The binder covered a helical stretch near the C-terminus of a methyltransferase FkbM domain-containing protein from Thioalkalivibrio. This surface is a long, mostly hydrophobic stripe, where leucines, a methionine and two tryptophans stand above a low floor of glycine and alanines, with arginines along the edge.

Target sequence: MALNRAFYLRATATGHRFDHVAEVGVYHPETSNVHDFILDGIRATLVEPEPASVELIRAYFQGRSNVELHACALCDFDGEVKLLYRGSSTHVATLDSSPALVNDGSGRDEAQAFTAPCTRFSTIDDGSIDLLSVDTEGSEWFVLKHMTSRPTIISVETHGGAYTNPYLREIRHWMERNGYTIWYKDRSDSVYVRRGEIAVTPLDRLRVWGMDARIRAGALAKRMKQWIRGGAGARSGRGREAG

The starting design was a 68-residue minibinder with two helices: MSKKKRLREELKEEAREESEIFIEQVKNGDPENGPELIQAARAVYEAYIASVDAIFDEDDDEDEEEEE

Folding the sequences together gives this model.
């Protein structure tokens, strides 16, 4: 996986000061969206349920007093949750869609399963988080739903290839209700800023519109290819319809 | 009109409406950079329309030429 520093570079270029960053869904510490903030000595809260990833994170940031790691998933309840692991992708087993399921076509039964403790984000979130990155492979809504902080910047995985976050509507409504506006998008993430704290320029809005157009076209192309190929064997029992 | 032809036209009409709204916002909000932003917005719109057309044209071609 390629290192992506764009989130850090864009955030620091605003001149806004961040005192407490958080990432939910870390996986590998070197590719963390908050990696460089941690190296700058900024307080960081990390949440990661997968045991091997937890061990990597602990080892990588060993000796740093500014990092707090919670080895759990974030859900609607306190307890345990079954998770599915496919290489770099970990998602809640009860989800109907995730980037791995949508993009590579693997079924649920082919994934490795593990159990992790889970809790609501409100148990961890002390209200002081001012920058947040969420990539939980389809369960991002449950992180936002229970958040008590109102970070200046929030990054959320919303798309990728044919994948669209199954809770995109809830996420967009939550953002609107809580005073957030889209700042930029890339191939997988939508990055929001709190109105009045970071300026969103006309050029920013043009770039978001252009990226949305590219995402819609790409998703249409992939779904049409899947429709054509899959329709020969899977579409409503008949295959192609006359147009 | 077929469902596929209707979808194609709906996607293009939606994009046209979105582009017109964005262009009006630029005209009202940024007179110094407005002409360049408007030109860029039209380019984005035209590229999207071309992509939609290419996708639907490719699908039609494959349906008609599957026998080869």

Every structure here was modelled, and each effect on binding came from calculation rather than measurement. Each variant was built on the template, the best design up to that point, and its substitutions were carried forward only if it became the new template.

## Variant 1: V44I + D59H

Both substitutions lay in helix 2 of the starting binder, which had no reliable placement on the target, so V44 and D59 had no assignable contacts. The pair gave a predicted gain and became the template. The binder now docked, with I44 against target L206, W209 and G210, and H59 against target M224 and I228. Isoleucine's extra carbon may have filled the hollow over the glycine, while histidine removed a negative charge beside nonpolar side chains.

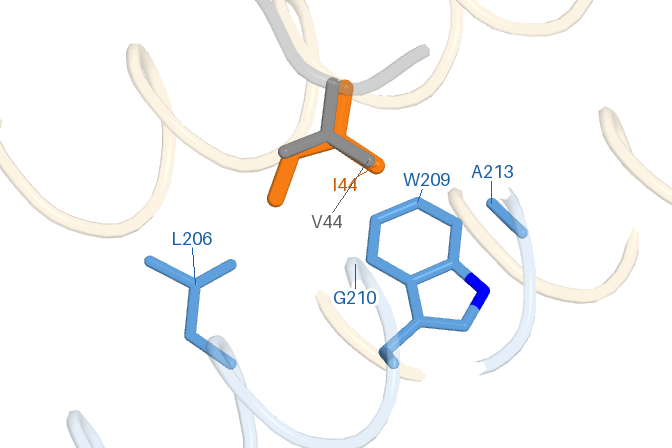
V44I beside target L206, W209, G210 and A213, with the old side chain gray, the new one orange and target residues blue. The close-ups each come from a single predicted structure, whose polar contacts are dashed; only those that persist from model to model count as bonds in the text.

## Variant 2: K4Q + A41L

Binder K4, in helix 1, lay against target M224 and W227, and A41, in helix 2, touched target W209. The variant was predicted to destabilize the complex severely. No dependable docking remained, perhaps because leucine crowded W209 or glutamine covered W227 less well than lysine's long chain.

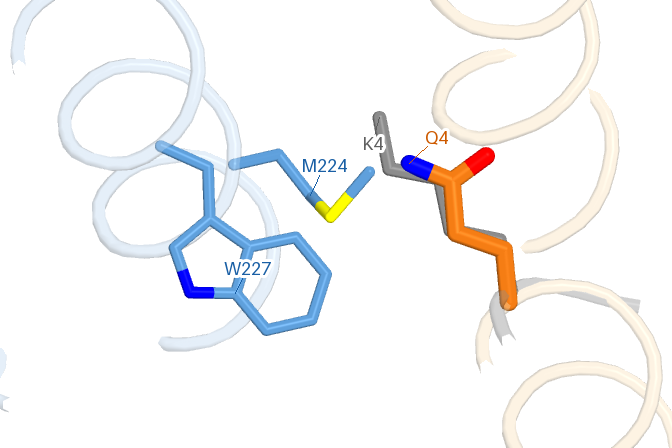
K4Q laid onto the template's pose, with target M224 and W227.

## Variant 3: S19I + Y48V

S19 in the binder's first helix met target W209, while Y48 in the second covered target A213 and A217. A large predicted loss followed, and the binder had no clear placement. Those alanines leave a shallow depression that a ring can fill but valine probably could not reach.

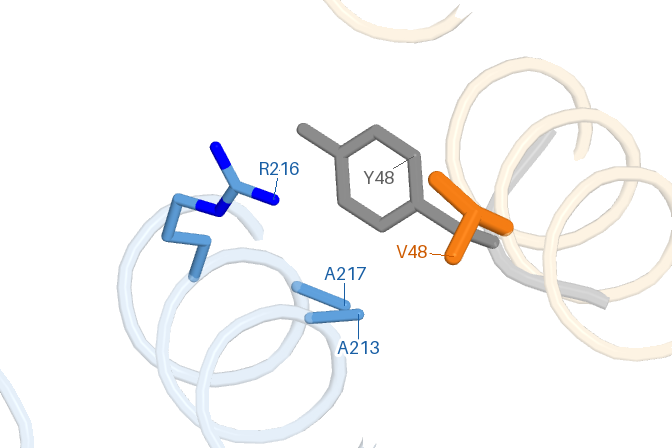
Y48V superimposed on the template's pose, near target A213, R216 and A217.

## Variant 4: A15L + F22L

In helix 1, A15 grazed target W209 and F22 rested on target R205 and L206. Leucine at both sites was predicted to be very damaging. The docking became uncertain, which could reflect excess bulk at position 15, the missing flat ring at 22, or both.

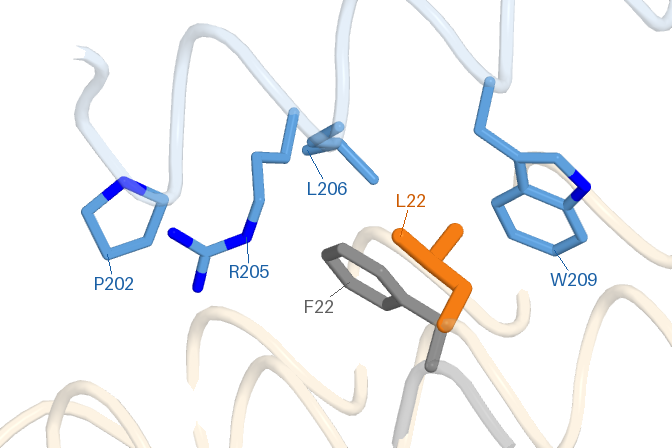
F22L laid onto the template's pose, with target P202, R205, L206 and W209.

## Variant 5: I44L + H59I

Binder I44 sat on target L206, W209 and G210, and H59 on target M224 and I228. Replacing them brought a large predicted loss. The model no longer settled on a binding mode, although both new residues were hydrophobic, suggesting that shape mattered at one or both sites.

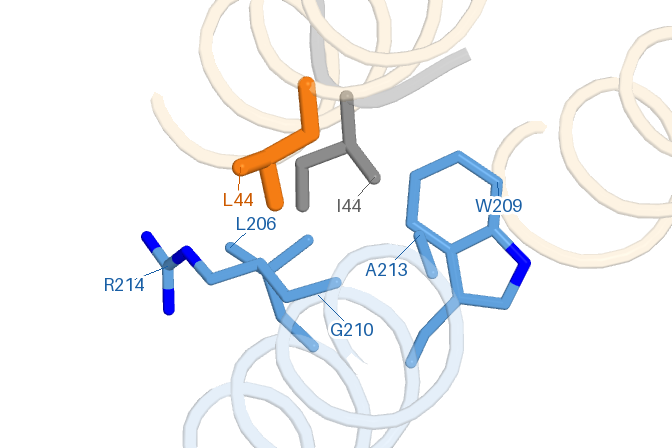
I44L among target L206, W209, G210, A213 and R214.

## Variant 6: K3P + F22H

K3, near the binder's N-terminus, made no lasting contact, whereas F22 leaned on target R205 and L206. This variant was predicted to stabilize the complex greatly and became the template. H22 lay against target L206 and W209, P3 stayed clear of the target, and binder A41 lost its contact with W209. Histidine may have offered a smaller, more polar ring suited to the interface edge, and proline can fit a helix's first turn, but their contributions could not be separated.

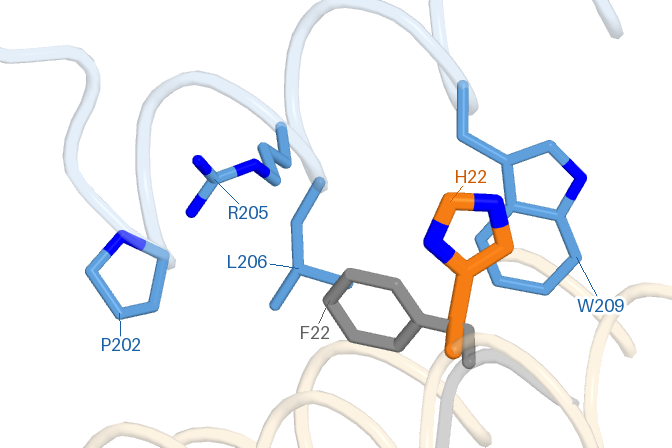
F22H beside target P202, R205, L206 and W209.

## Variant 7: K4E + H22R

In the template, K4 touched target M224 and W227, and H22 touched target L206 and W209. The predicted loss was large. The binder stayed docked, but E4 kept only W227 and R22 only W209. Thinner packing was a likely cause, and the new arginine may also have been repelled by target R205.

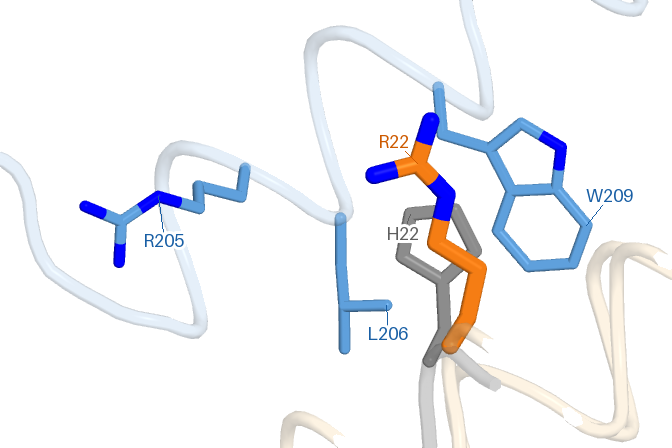
H22R with target R205, L206 and W209.

## Variant 8: I44Q + Y48N

Binder I44 and Y48 together covered the middle of the stripe, from target L206 to A217. Exchanging them for amides was predicted to be highly damaging, and no trustworthy docking survived. Burying polar groups on a floor with few hydrogen-bond partners was probably costly.

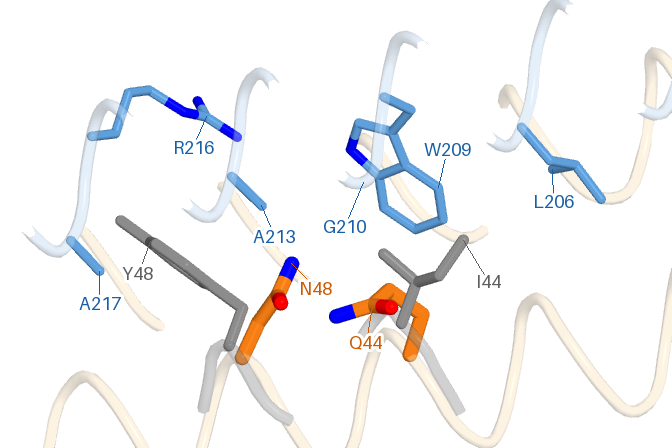
I44Q + Y48N laid onto the template's pose, with target L206, W209, G210, A213, R216 and A217.

## Variant 9: D30Y + Y45W

D30, in the loop between the binder's helices, brushed target P202, and Y45 in helix 2 only just reached target W209. The substitutions were predicted to destabilize the complex strongly. Y30 hydrogen-bonded to the backbone of target V200 and met P202 and R205, while W45 lay on target A213 and R216. However, the binder shifted: K4 left target W227, and both E18's hydrogen bond and S19's packing with target W209 disappeared. The new contacts apparently did not repay those losses.

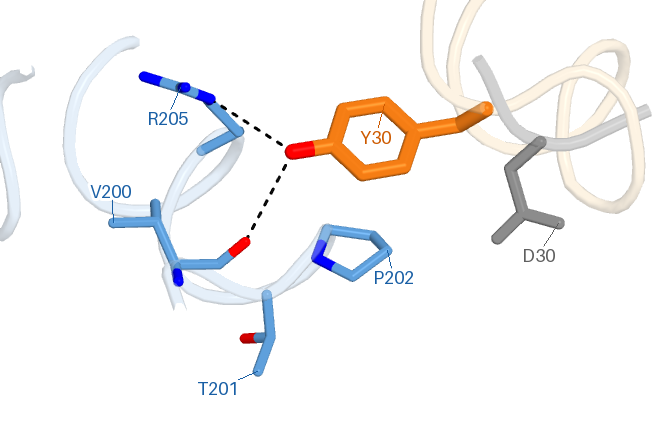
D30Y near target V200, T201, P202 and R205.

## Variant 10: S51P + E65R

S51, within helix 2, lightly touched target A217, and E65 in the binder's tail had no regular partner. The result was a large predicted loss, with the binder's position unresolved. Proline was the likelier cause, since it interrupts backbone hydrogen bonding in mid-helix.

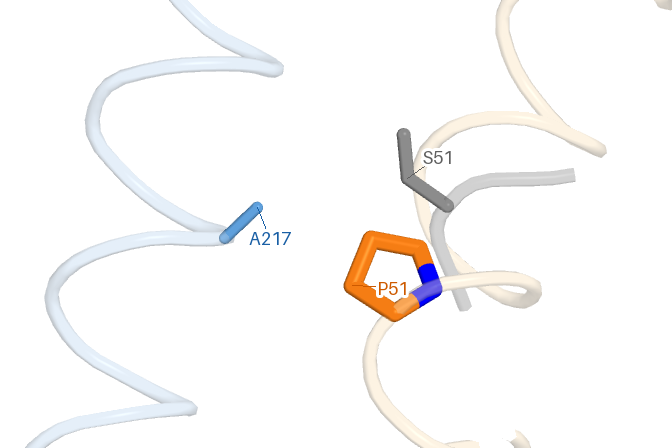
S51P opposite target A217.

## Variant 11: K4V + D30F

Binder K4 rested on target M224 and W227, while D30 skimmed target P202 at the stripe's other end. This pair was predicted to be severely damaging. With no credible docking, contacts offered no explanation, though valine may have been too short to reach W227.

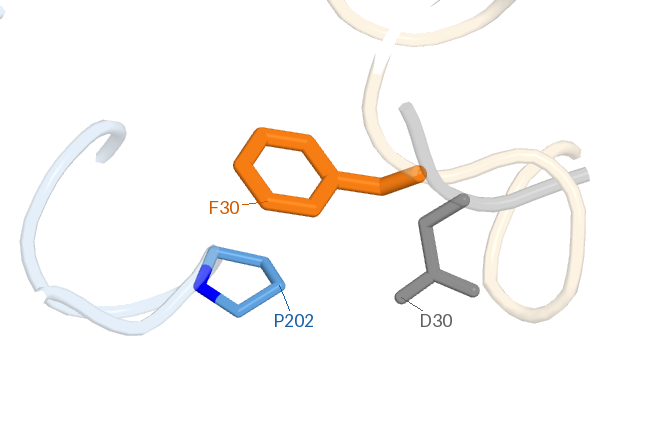
D30F beside target P202.

## Variant 12: L7E + S19L

Along helix 1, L7 had no persistent contact and S19 adjoined target W209. The variant was predicted to be advantageous and took over as the template. E7 formed a salt bridge with target R223, and L19 lay against W209. Binder H22 also picked up target R205, while K4 let go of target M224. The gain plausibly came from the charge pair, fuller nonpolar coverage of the tryptophan, or both.

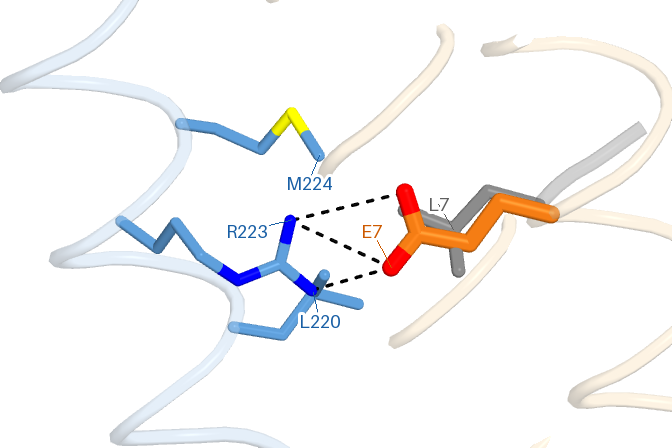
L7E with target L220, R223 and M224, the previous binder laid onto the new pose.

## Variant 13: H22D + E64D

Binder H22 now contacted target R205, L206 and W209, whereas E64, at the end of helix 2, had no steady partner. Two aspartates produced a large predicted loss and left the docking undefined. Position 22 seemed the likelier source, as a short carboxylate would poorly replace a ring against leucine and tryptophan, even with an arginine nearby.

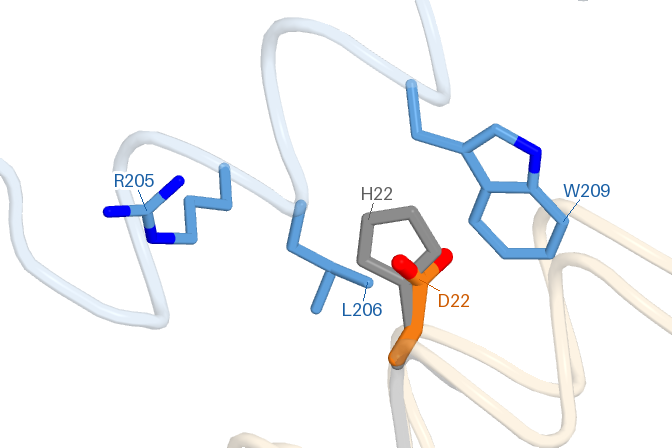
H22D superimposed on the template's pose, with target R205, L206 and W209.

## Variant 14: L19F + I44L

Binder L19 and I44 both touched target W209, with I44 also reaching L206 and G210. The change was predicted to destabilize the complex. F19 and L44 kept the same partners, so the contacts alone did not explain the loss; a poorer fit around the tryptophan was one possibility.

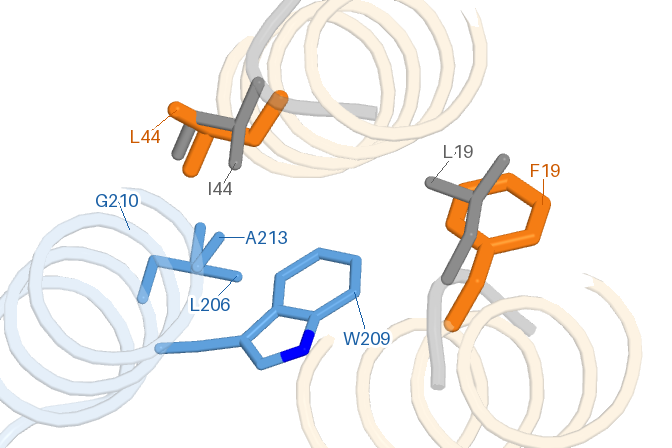
L19F + I44L around target L206, W209, G210 and A213.

## Variant 15: E7D + A15D

Binder E7 held the salt bridge to target R223, and A15 sat at the fringe of target W209. A large predicted loss resulted, and the binder could not be placed reliably. D7 may have fallen short of the arginine, while D15 would have pushed a charge toward the tryptophan's nonpolar surroundings.

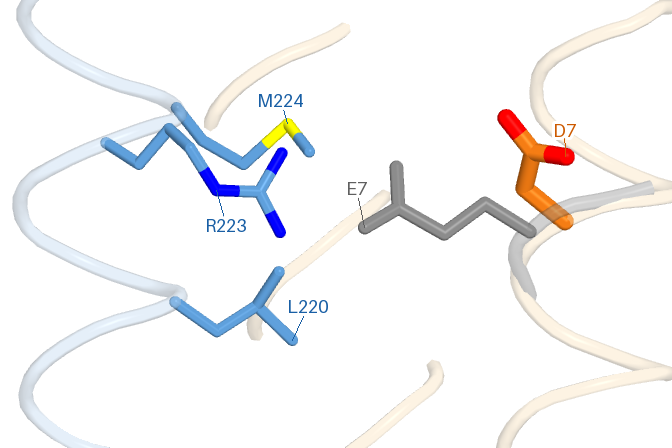
E7D laid onto the template's pose, with target L220, R223 and M224.

## What the target wants from a binder

Variant 12 was the best design, a large predicted gain over the start, carrying K3P + L7E + S19L + F22H + V44I + D59H.

Its sequence: MSPKKREREELKEEAREELEIHIEQVKNGDPENGPELIQAARAIYEAYIASVDAIFDEHDDEDEEEEE

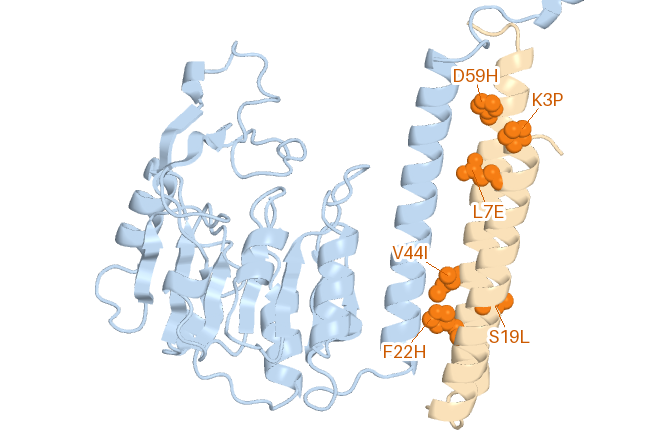
The final complex, with the target pale blue, the binder pale orange and side chains that differ from the start as orange spheres.

The predictions favored two helices enclosing the target's stripe. Helix 2 supplied mostly nonpolar packing: L37 and A41 on target L206, a branched I44 over G210, an aromatic Y48 across A213 and A217, I55 and F56 on L220 and M224, and H59 reaching I228. Helix 1 surrounded target W209 with a hydrogen bond from E18, an aliphatic L19 and the compact ring of H22, while L11 covered target L220 and the long chain of K4 met W227. Glutamates suited the flanking arginines, with binder E7 pairing with target R223, and E14 and E18 with R216.

Because substitutions came in pairs, the cautions are inferences. The predictions disfavored variants that removed the ring at binder position 22 or 48, replaced K4 or I44, enlarged A15 or A41, put aromatics at loop position 30, or introduced proline within helix 2. They favored close fit around target W209 and matched charges along the edge over added bulk.